# Case study: a minibinder on adenosine 5'-phosphosulfate reductase

The target is a bacterial adenosine 5'-phosphosulfate reductase, possibly a single domain of it, and the binder is a minibinder of 71 residues.

Target sequence: MIRSLNLDKLNQEAHRWSSQDIIDHGIKRFGDRLSFASSFGLEDMVLLHMLKDYSIDIFYIDTGRLPIETYQLIEDAEKRYGNRFRSIHPEPDELSRYVAGYGINGFYQSVEARTACCHVRKVRPLARALDQQHAWFAGLRAEQSSYRSTLAFFEDDGYNRVRINPLKNWRWQDLWDYIDSHQVPFNRLHKQGYPSIGCQPCSRAISPGEDFRSGRWWWEKSRKKECGLHNHRRQEDAPE

Starting binder: MIDFAKLLRGDPFQNPVGPDFLMMAHRMLHADEGEQERMLQEFEEKYGLTPEEQAFMRAIAQSHVDFMIIF

Predicted complex (target, then binder):
Amino acid sequence: MIRSLNLDKLNQEAHRWSSQDIIDHGIKRFGDRLSFASSFGLEDMVLLHMLKDYSIDIFYIDTGRLPIETYQLIEDAEKRYGNRFRSIHPEPDELSRYVAGYGINGFYQSVEARTACCHVRKVRPLARALDQQHAWFAGLRAEQSSYRSTLAFFEDDGYNRVRINPLKNWRWQDLWDYIDSHQVPFNRLHKQGYPSIGCQPCSRAISPGEDFRSGRWWWEKSRKKECGLHNHRRQEDAPE
Amino acid sequence: MIDFAKLLRGDPFQNPVGPDFLMMAHRMLHADEGEQERMLQEFEEKYGLTPEEQAFMRAIAQSHVDFMIIF
């Protein structure tokens, strides 16, 4: 499927398209091999509303550590759109082994422990959910990171699938304008200053002027240890 | 040749490359482009990746970072 596409040409054409045109193209090209992976963040609620009249697989990853506000929003969205989204969960045995080895809140102990947690609760479930798909929608925006200047509307995700980013050029205020205009439900934590909402222990509000990424895994930022990089010399600088 | 997609689908913690890759991808989330490039080059050197393996690894690492931004 992806090898029959010229992504460069498609992306050149997509610059003239609305977000809805990009969605329509994805639906037409990928049919029943297309999913939307929702985190129920602000971007994903906008995208969910745009997708409300299509028959497409919509799923989320229930990590088991999401904020109560996210679970409430999922329920509200299911009621609003008359849809039961497909929930994807960590494998129980993998999760049990993680907790046995690192503890119930082990992800605070080290980057290794936090990485293992994300792998069990997010990475492997996502891979399972997309295993048979040829494409998926995501709510990624170039503005979210100064390091994503190369974000495209249609990207090879490295797993021989096309990730489709209809909101690539949207700014934060564009999202809110859409939400207000269409009365789209959203996570109330955003009004408390959360720019990004993942697991409850790994998400926080930020102050005006803080970098967007300061709201996720902020306790891992240590000037000495984070600047040390990953080599054998760095092992000497790790927390005891 | 290292098949990063296969390693990530399996249990990466039963293979020394898997944990290193996952840790690098998660640290890249906190890093600027220059730091990310250094991390990628360091990983490539540590495991002796061929140019083809490097390109594949970089695509998977970027997708992993993007996934963490989404979720």

Structures and outcomes alike are computed, not measured: each change in binding reflects how favorably a structure prediction model rates that variant's interface.

## R9K

The starting binder is the first template, the design on which a candidate is built and against which it is compared. Candidate R9K is predicted to bind on par with it, so the template stays as it is.

Binder residue 9 lies in the first helix, where its backbone hydrogen-bonds to target R124. Lysine keeps that bond and adds a salt bridge to target D131. Both side chains are positively charged, which probably explains why the exchange is so nearly neutral; the extra salt bridge brings no predicted gain.

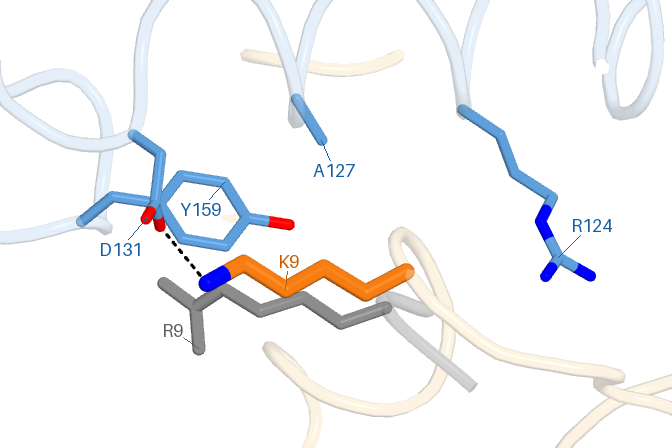
R9K beside target residues R124, A127, D131 and Y159, with the old side chain in gray, the new one in orange and the target in blue. Throughout, dashed lines are the polar contacts of just the one model drawn; a bond that most other predictions lack is treated as absent in the text.

## A31K

If the binder takes on A31K, its complex with the target is predicted to form as readily as the template's. The mutation is not carried forward.

A31 sits in a loop after the second helix and holds target R213 through a backbone hydrogen bond. That bond survives in the model, as a bond from the backbone can when a side chain changes. The new lysine points its charge toward target R223, which is also positive, and neighboring binder residue H30 loses its contact with target W217. Neither change registers as a predicted loss.

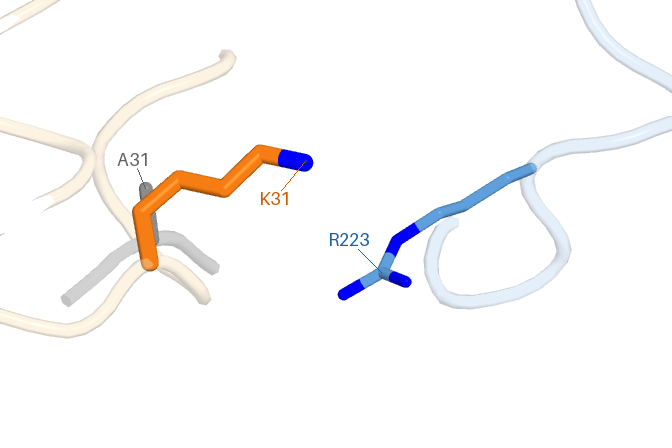
A31K and the nearby target residue R223.

## L22Y

The L22Y candidate is predicted to engage the target as strongly as the template does, and the template is kept.

L22, in the second helix, rests against target H119. Tyrosine keeps this contact and reaches target T115 as well, while at the far end of the binder F71 loses its contact with target I61. The larger aromatic ring evidently fits here, but its additional contact does not translate into stronger predicted binding.

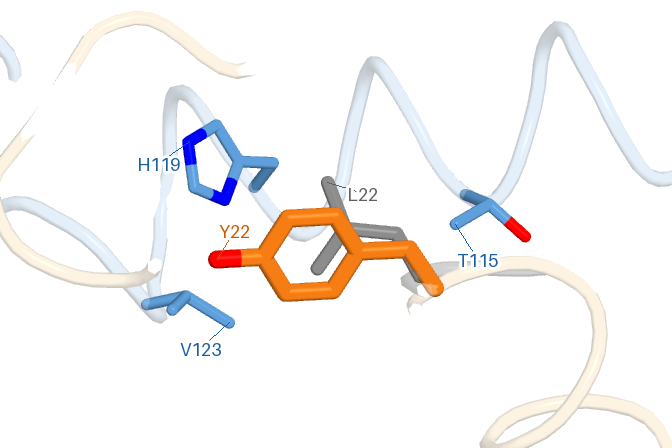
L22Y near target residues T115, H119 and V123.

## E42Y

If E42Y is introduced into the binder, binding to the target is predicted to weaken. The template remains unchanged.

E42 belongs to the third helix and has no steady contact with the target. With tyrosine in its place, the model does not settle on a reliable arrangement of the complex, so there are no new contacts to interpret. The mutation replaces a charged side chain with a bulky aromatic one at a position that was not holding the target, and the contacts cannot say why this costs predicted binding.

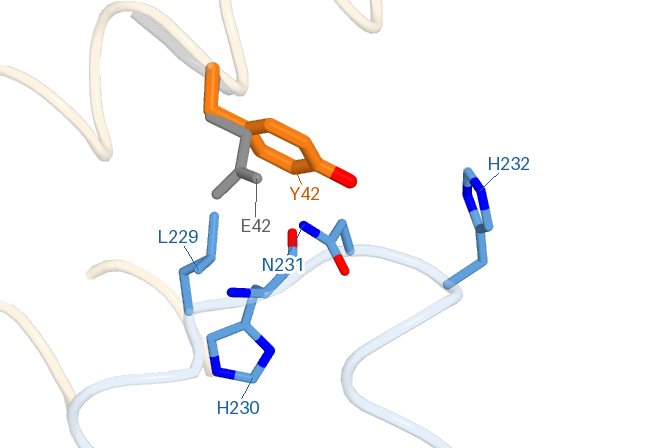
E42Y, with the variant laid onto the earlier design's pose, near target residues L229, H230, N231 and H232.

## I69Y

Predicted binding strength for the I69Y candidate seems level with the template's, so isoleucine stays.

I69 lies near the end of the fourth helix, against target L140. Tyrosine gives up that contact and lies instead against target Q144, S196 and R213, with backbone hydrogen bonds to S196 and R216. Next to it, binder M68 gains target K122 and a backbone bond to R216; farther off, M23 loses target E112. A large side chain can apparently find replacement contacts here, which may offset the loss of L140.

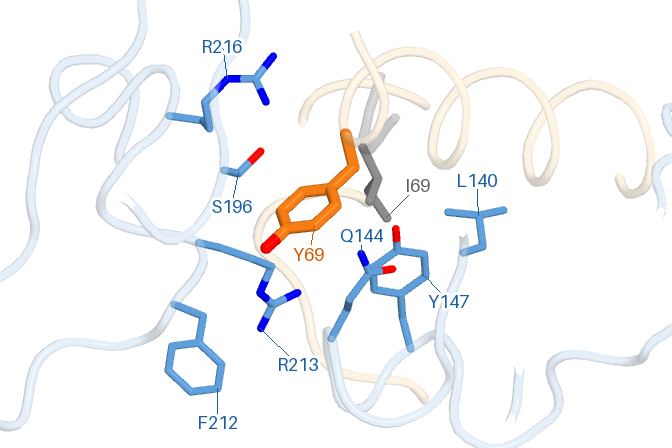
I69Y among target residues L140, Q144, Y147, S196, F212, R213 and R216.

## L8Q

The interaction made by the L8Q candidate is predicted to keep the strength of the template's, and the mutation is set aside.

L8, in the first helix, makes only marginal contact with target H119, R124 and Y159. Glutamine settles more firmly against Y159. Elsewhere, binder M68 gains target K122 and F71 loses target I61. The firmer contact with Y159 comes at the price of a polar side chain in place of an apolar one, which may be why nothing is gained overall.

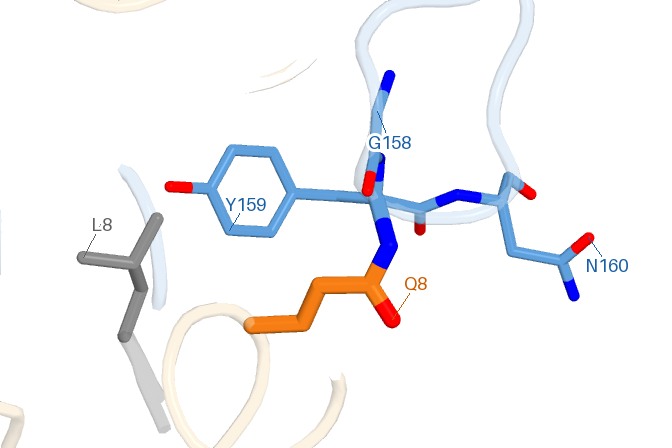
L8Q, with the old binder laid onto the new pose, near target residues G158, Y159 and N160.

## F67Y

Candidate F67Y is predicted to be on par with the template, which therefore stands.

F67 is in the fourth helix, in contact with target I61, K122, V123 and L126. Tyrosine retains only L126 from that set and adds target W136. The aromatic ring is preserved, and that may be what lets the binder tolerate both the added hydroxyl and the rearranged contacts.

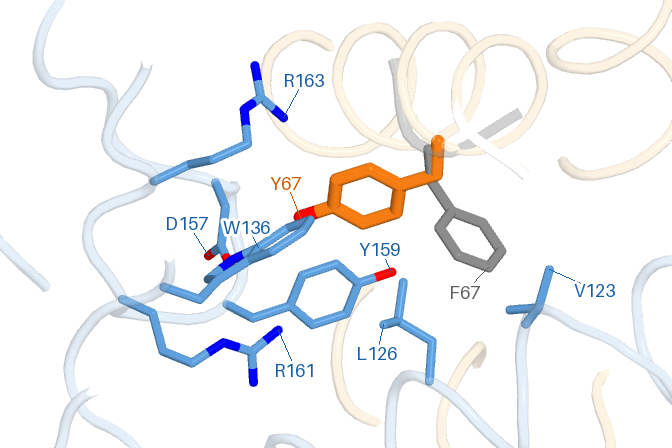
F67Y near target residues V123, L126, W136, D157, Y159, R161 and R163.

## L8M

If the binder undergoes L8M, its complex with the target is predicted to form far more readily than the template's. M8 is carried forward into a new template.

This is the same first-helix position where glutamine was tried. Leucine had only slight contact with target H119, R124 and Y159; with methionine, the backbone of residue 8 hydrogen-bonds to H119. Binder F71 loses target I61, but it did so with glutamine too, so that loss does not set the two candidates apart. Methionine is unbranched like glutamine yet apolar like leucine, and this combination may suit the site. The listed contacts are modest beside so large a predicted gain and do not fully explain it.

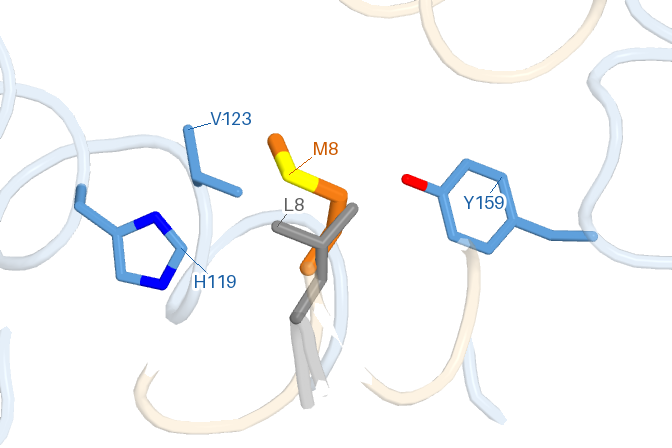
L8M near target residues H119, V123 and Y159.

## R9K, with M8 in place

On the new template, the R9K candidate is predicted to engage the target as strongly as the template itself. Arginine is retained.

With M8 beside it, R9 lies against target Y159. Lysine keeps that contact and shows the backbone hydrogen bond to target R124. The positive charge is again conserved, which fits the neutral prediction.

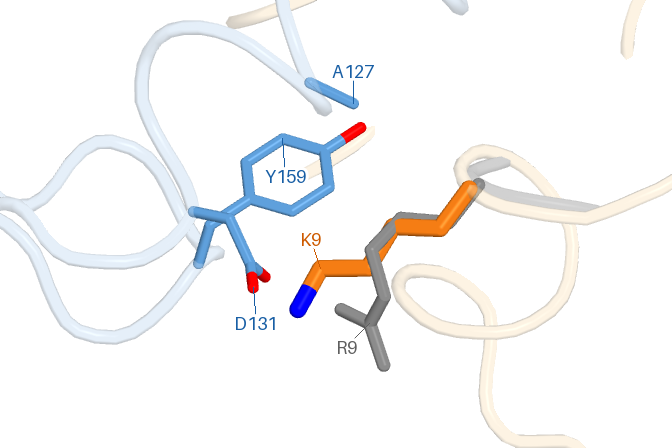
R9K in the M8 template, with target residues A127, D131 and Y159.

## I69S

If I69S is introduced into the binder, binding to the target is predicted to weaken. The M8 template goes forward unchanged.

I69 again rests against target L140. Serine loses that contact and has only glancing ones with target Y147, S196 and R216. Binder L22 gains T115 and F71 gains S38, but I70 loses W136. Serine is small and polar, so it probably cannot replace the apolar contact it removes. The bulkier tyrosine, tried here on the earlier template, found other partners and held its predicted strength.

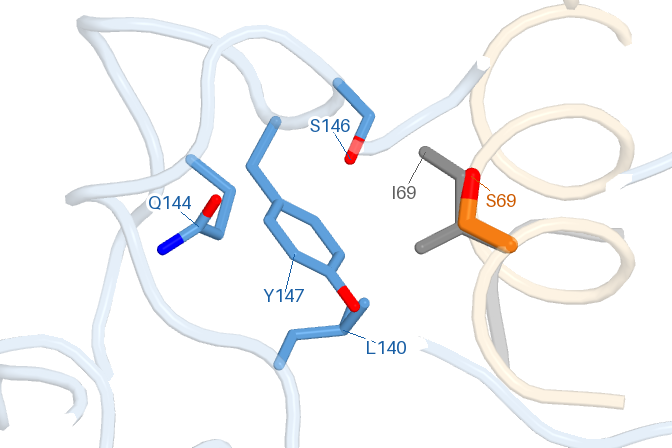
I69S near target residues L140, Q144, S146 and Y147.

## F71H

Predicted binding strength for the F71H candidate seems higher than for the template. H71 joins M8 in the new template.

Residue 71 ends the binder chain. Phenylalanine lies against target A37 and S39, with backbone hydrogen bonds to K122 and R216. Histidine keeps all of these and adds contact with S38. A smaller, more polar ring may be better suited to a surface containing two serines. Other contacts shift as well: binder M8 reaches target V123, and E33 forms a backbone-to-backbone hydrogen bond with Y147 and touches R148, while I69 loses L140 and I70 loses W136.

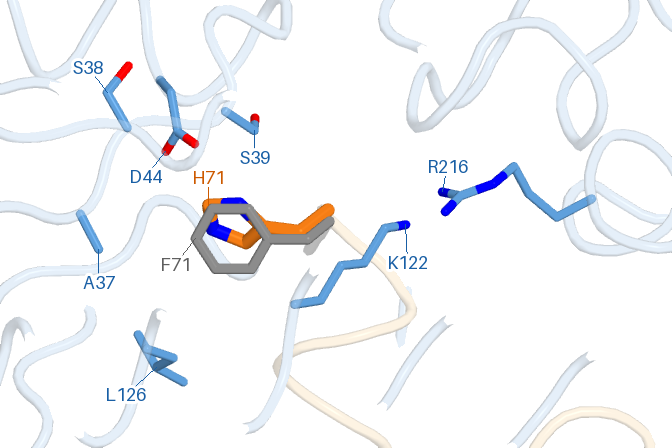
F71H at the end of the binder chain, near target residues A37, S38, S39, D44, K122, L126 and R216.

## R9K, with M8 and H71 in place

The interaction made by this R9K candidate is predicted to keep the strength of the template's, and R9 stays once more.

In this template R9 touches target A127. Lysine does so too and also meets Y159. In the third helix, binder E33 loses its backbone bond with target Y147 and its contact with S149. As before, one positive side chain replaces another, and the predicted binding hardly responds.

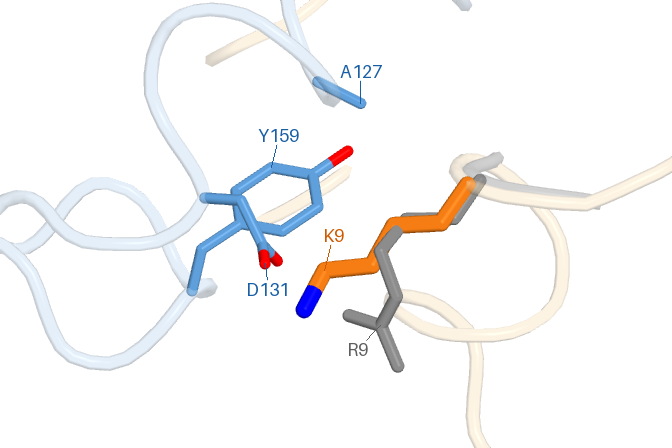
R9K in the M8 and H71 template, with target residues A127, D131 and Y159.

## F56Q

Candidate F56Q is predicted to bind more tightly than the template. Q56 is carried forward together with M8 and H71.

F56 lies in the fourth helix, at the margin of the interface, with no more than a faint contact with target G158. Glutamine has the same faint contact. Farther along the helix, binder F67 exchanges target K122 for W136, and S63 loses its hydrogen bond to the backbone of D157. These contacts do not explain the improvement. One possibility is that a polar side chain is simply more comfortable than an aromatic one where the target covers so little of it.

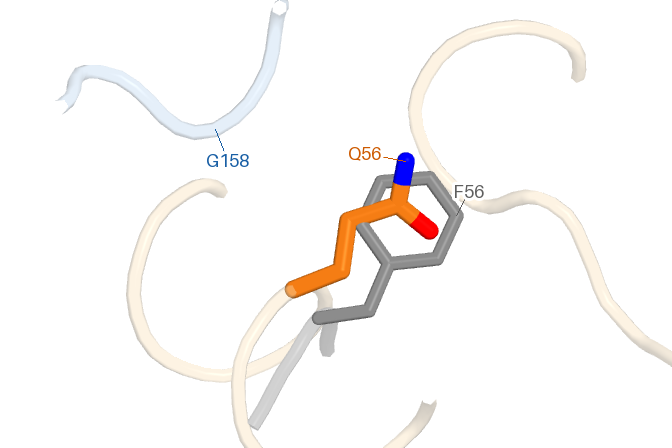
F56Q and the nearby target residue G158.

## E33S

If the binder undergoes E33S, its complex with the target is predicted to form as readily as the template's. Glutamate is kept.

E33, in the third helix, touches target R148 and S149, and its side chain hydrogen-bonds to S149, including that residue's backbone. Serine gives up the contacts with S149 but stays against R148 and gains a backbone-to-backbone bond with Y147. That new bond may compensate for those lost. In the first helix, binder R9 loses its contact with A127.

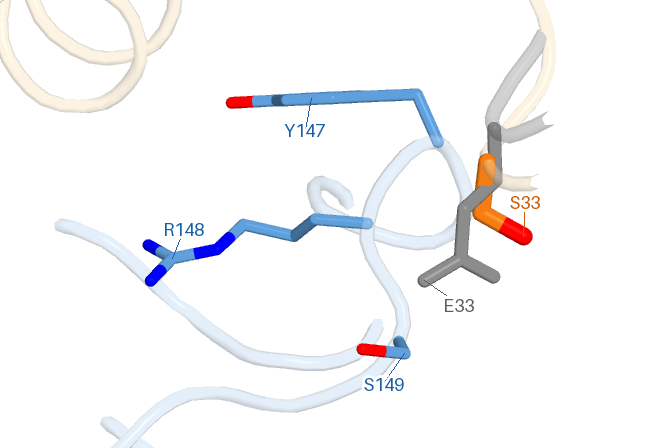
E33S near target residues Y147, R148 and S149.

## E33K

The E33K candidate is predicted to engage the target as strongly as the template does, so the template is again unchanged.

Lysine keeps contact with target R148 but loses every link to S149, and binder R9 again loses A127. A positive side chain beside a positive arginine would not be expected to help, yet no predicted penalty appears. With serine also neutral here, the bonds from E33 to S149 seem to contribute little to predicted strength.

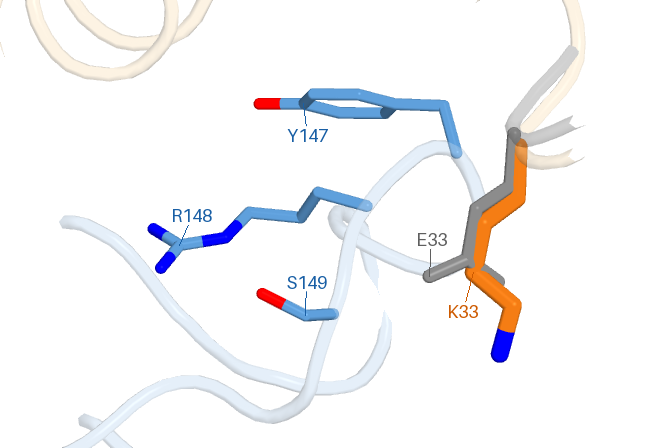
E33K near target residues Y147, R148 and S149.

## P12Q

If P12Q is introduced into the binder, binding to the target is predicted to stay about the same. Proline remains.

P12 is in the loop after the first helix and lies against target H119. Glutamine has no steady contact with the target. Around it, binder M8 trades its contact with Y159 for a backbone hydrogen bond to H119, G10 loses its backbone bond to R124, and H26 loses some of its contact with R114. The new bond to H119 may offset part of what is lost.

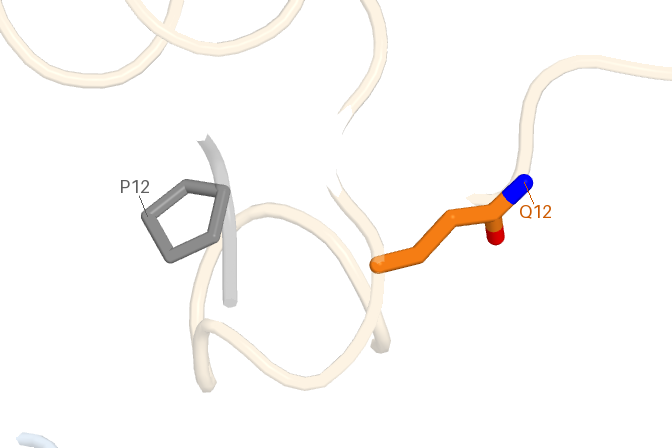
P12Q, with the old binder laid onto the new pose; no target residue is close enough to be drawn.

## M68A

Predicted binding strength for the M68A candidate seems lower than for the template, and methionine is retained.

M68, in the fourth helix, touches target C118, K122 and W217, and its backbone hydrogen-bonds to R216. Alanine keeps the backbone bond and W217 but loses C118 and K122. Its much shorter side chain probably leaves part of this surface uncovered. Binder S63 regains its bond to the D157 backbone and F67 regains K122, while R9, L22 and M23 each lose a contact; the gains do not make up the predicted shortfall.

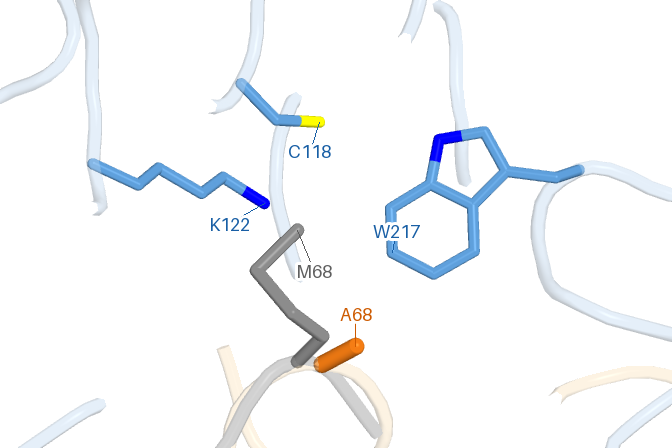
M68A near target residues C118, K122 and W217.

## The resulting design

The best design overall combines L8M, F71H and F56Q, and its predicted binding is far stronger than that of the starting binder.

Final binder: MIDFAKLMRGDPFQNPVGPDFLMMAHRMLHADEGEQERMLQEFEEKYGLTPEEQAQMRAIAQSHVDFMIIH

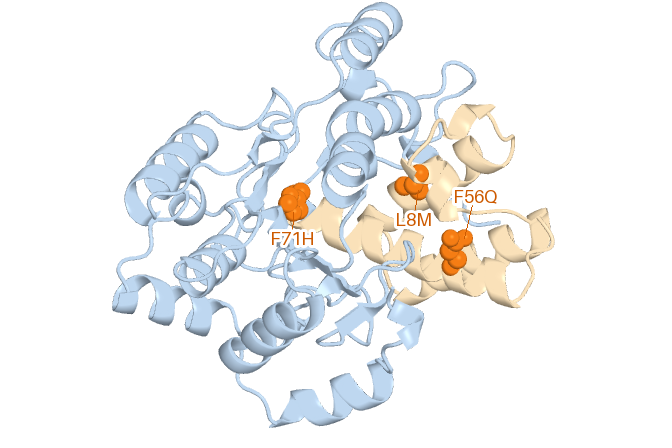
The whole complex, with the target in pale blue, the binder in pale orange and the side chains that differ from the starting design as orange spheres.

## What this target wants from a binder

The predictions favor an apolar fourth helix that is well filled where it meets the target. At position 68, a long apolar side chain should cover target C118, K122 and W217; cutting it back to alanine is predicted to cost binding. Position 69 needs bulk: isoleucine and tyrosine are predicted to serve equally well, though compared on an earlier template, while serine is too small and polar. Position 67 should carry an aromatic ring, and either phenylalanine or tyrosine appears acceptable.

In the first helix, position 8 favors methionine over leucine, by a large predicted margin. Glutamine only matched leucine, so length without apolar character does not seem to be enough. Position 9 accepts arginine or lysine on every template tried.

At the end of the chain, histidine is predicted to suit target A37, S38 and S39 better than phenylalanine. At the sparsely covered position 56, glutamine is favored over phenylalanine, for reasons the contacts leave open.

Several positions are forgiving. Leucine or tyrosine at 22, proline or glutamine at 12, alanine or lysine at 31, and glutamate, serine or lysine at 33 are all predicted to perform alike, so an added or lost contact there is a poor guide by itself. Position 42, away from the target, is not equally free: tyrosine is best avoided.

Other contacts in the final model were never tested by mutation. Binder D66 forms salt bridges with target R148 and R163, and H26 and H30 hydrogen-bond to target R114 and E220. They are sensible to keep, but their individual importance remains unknown.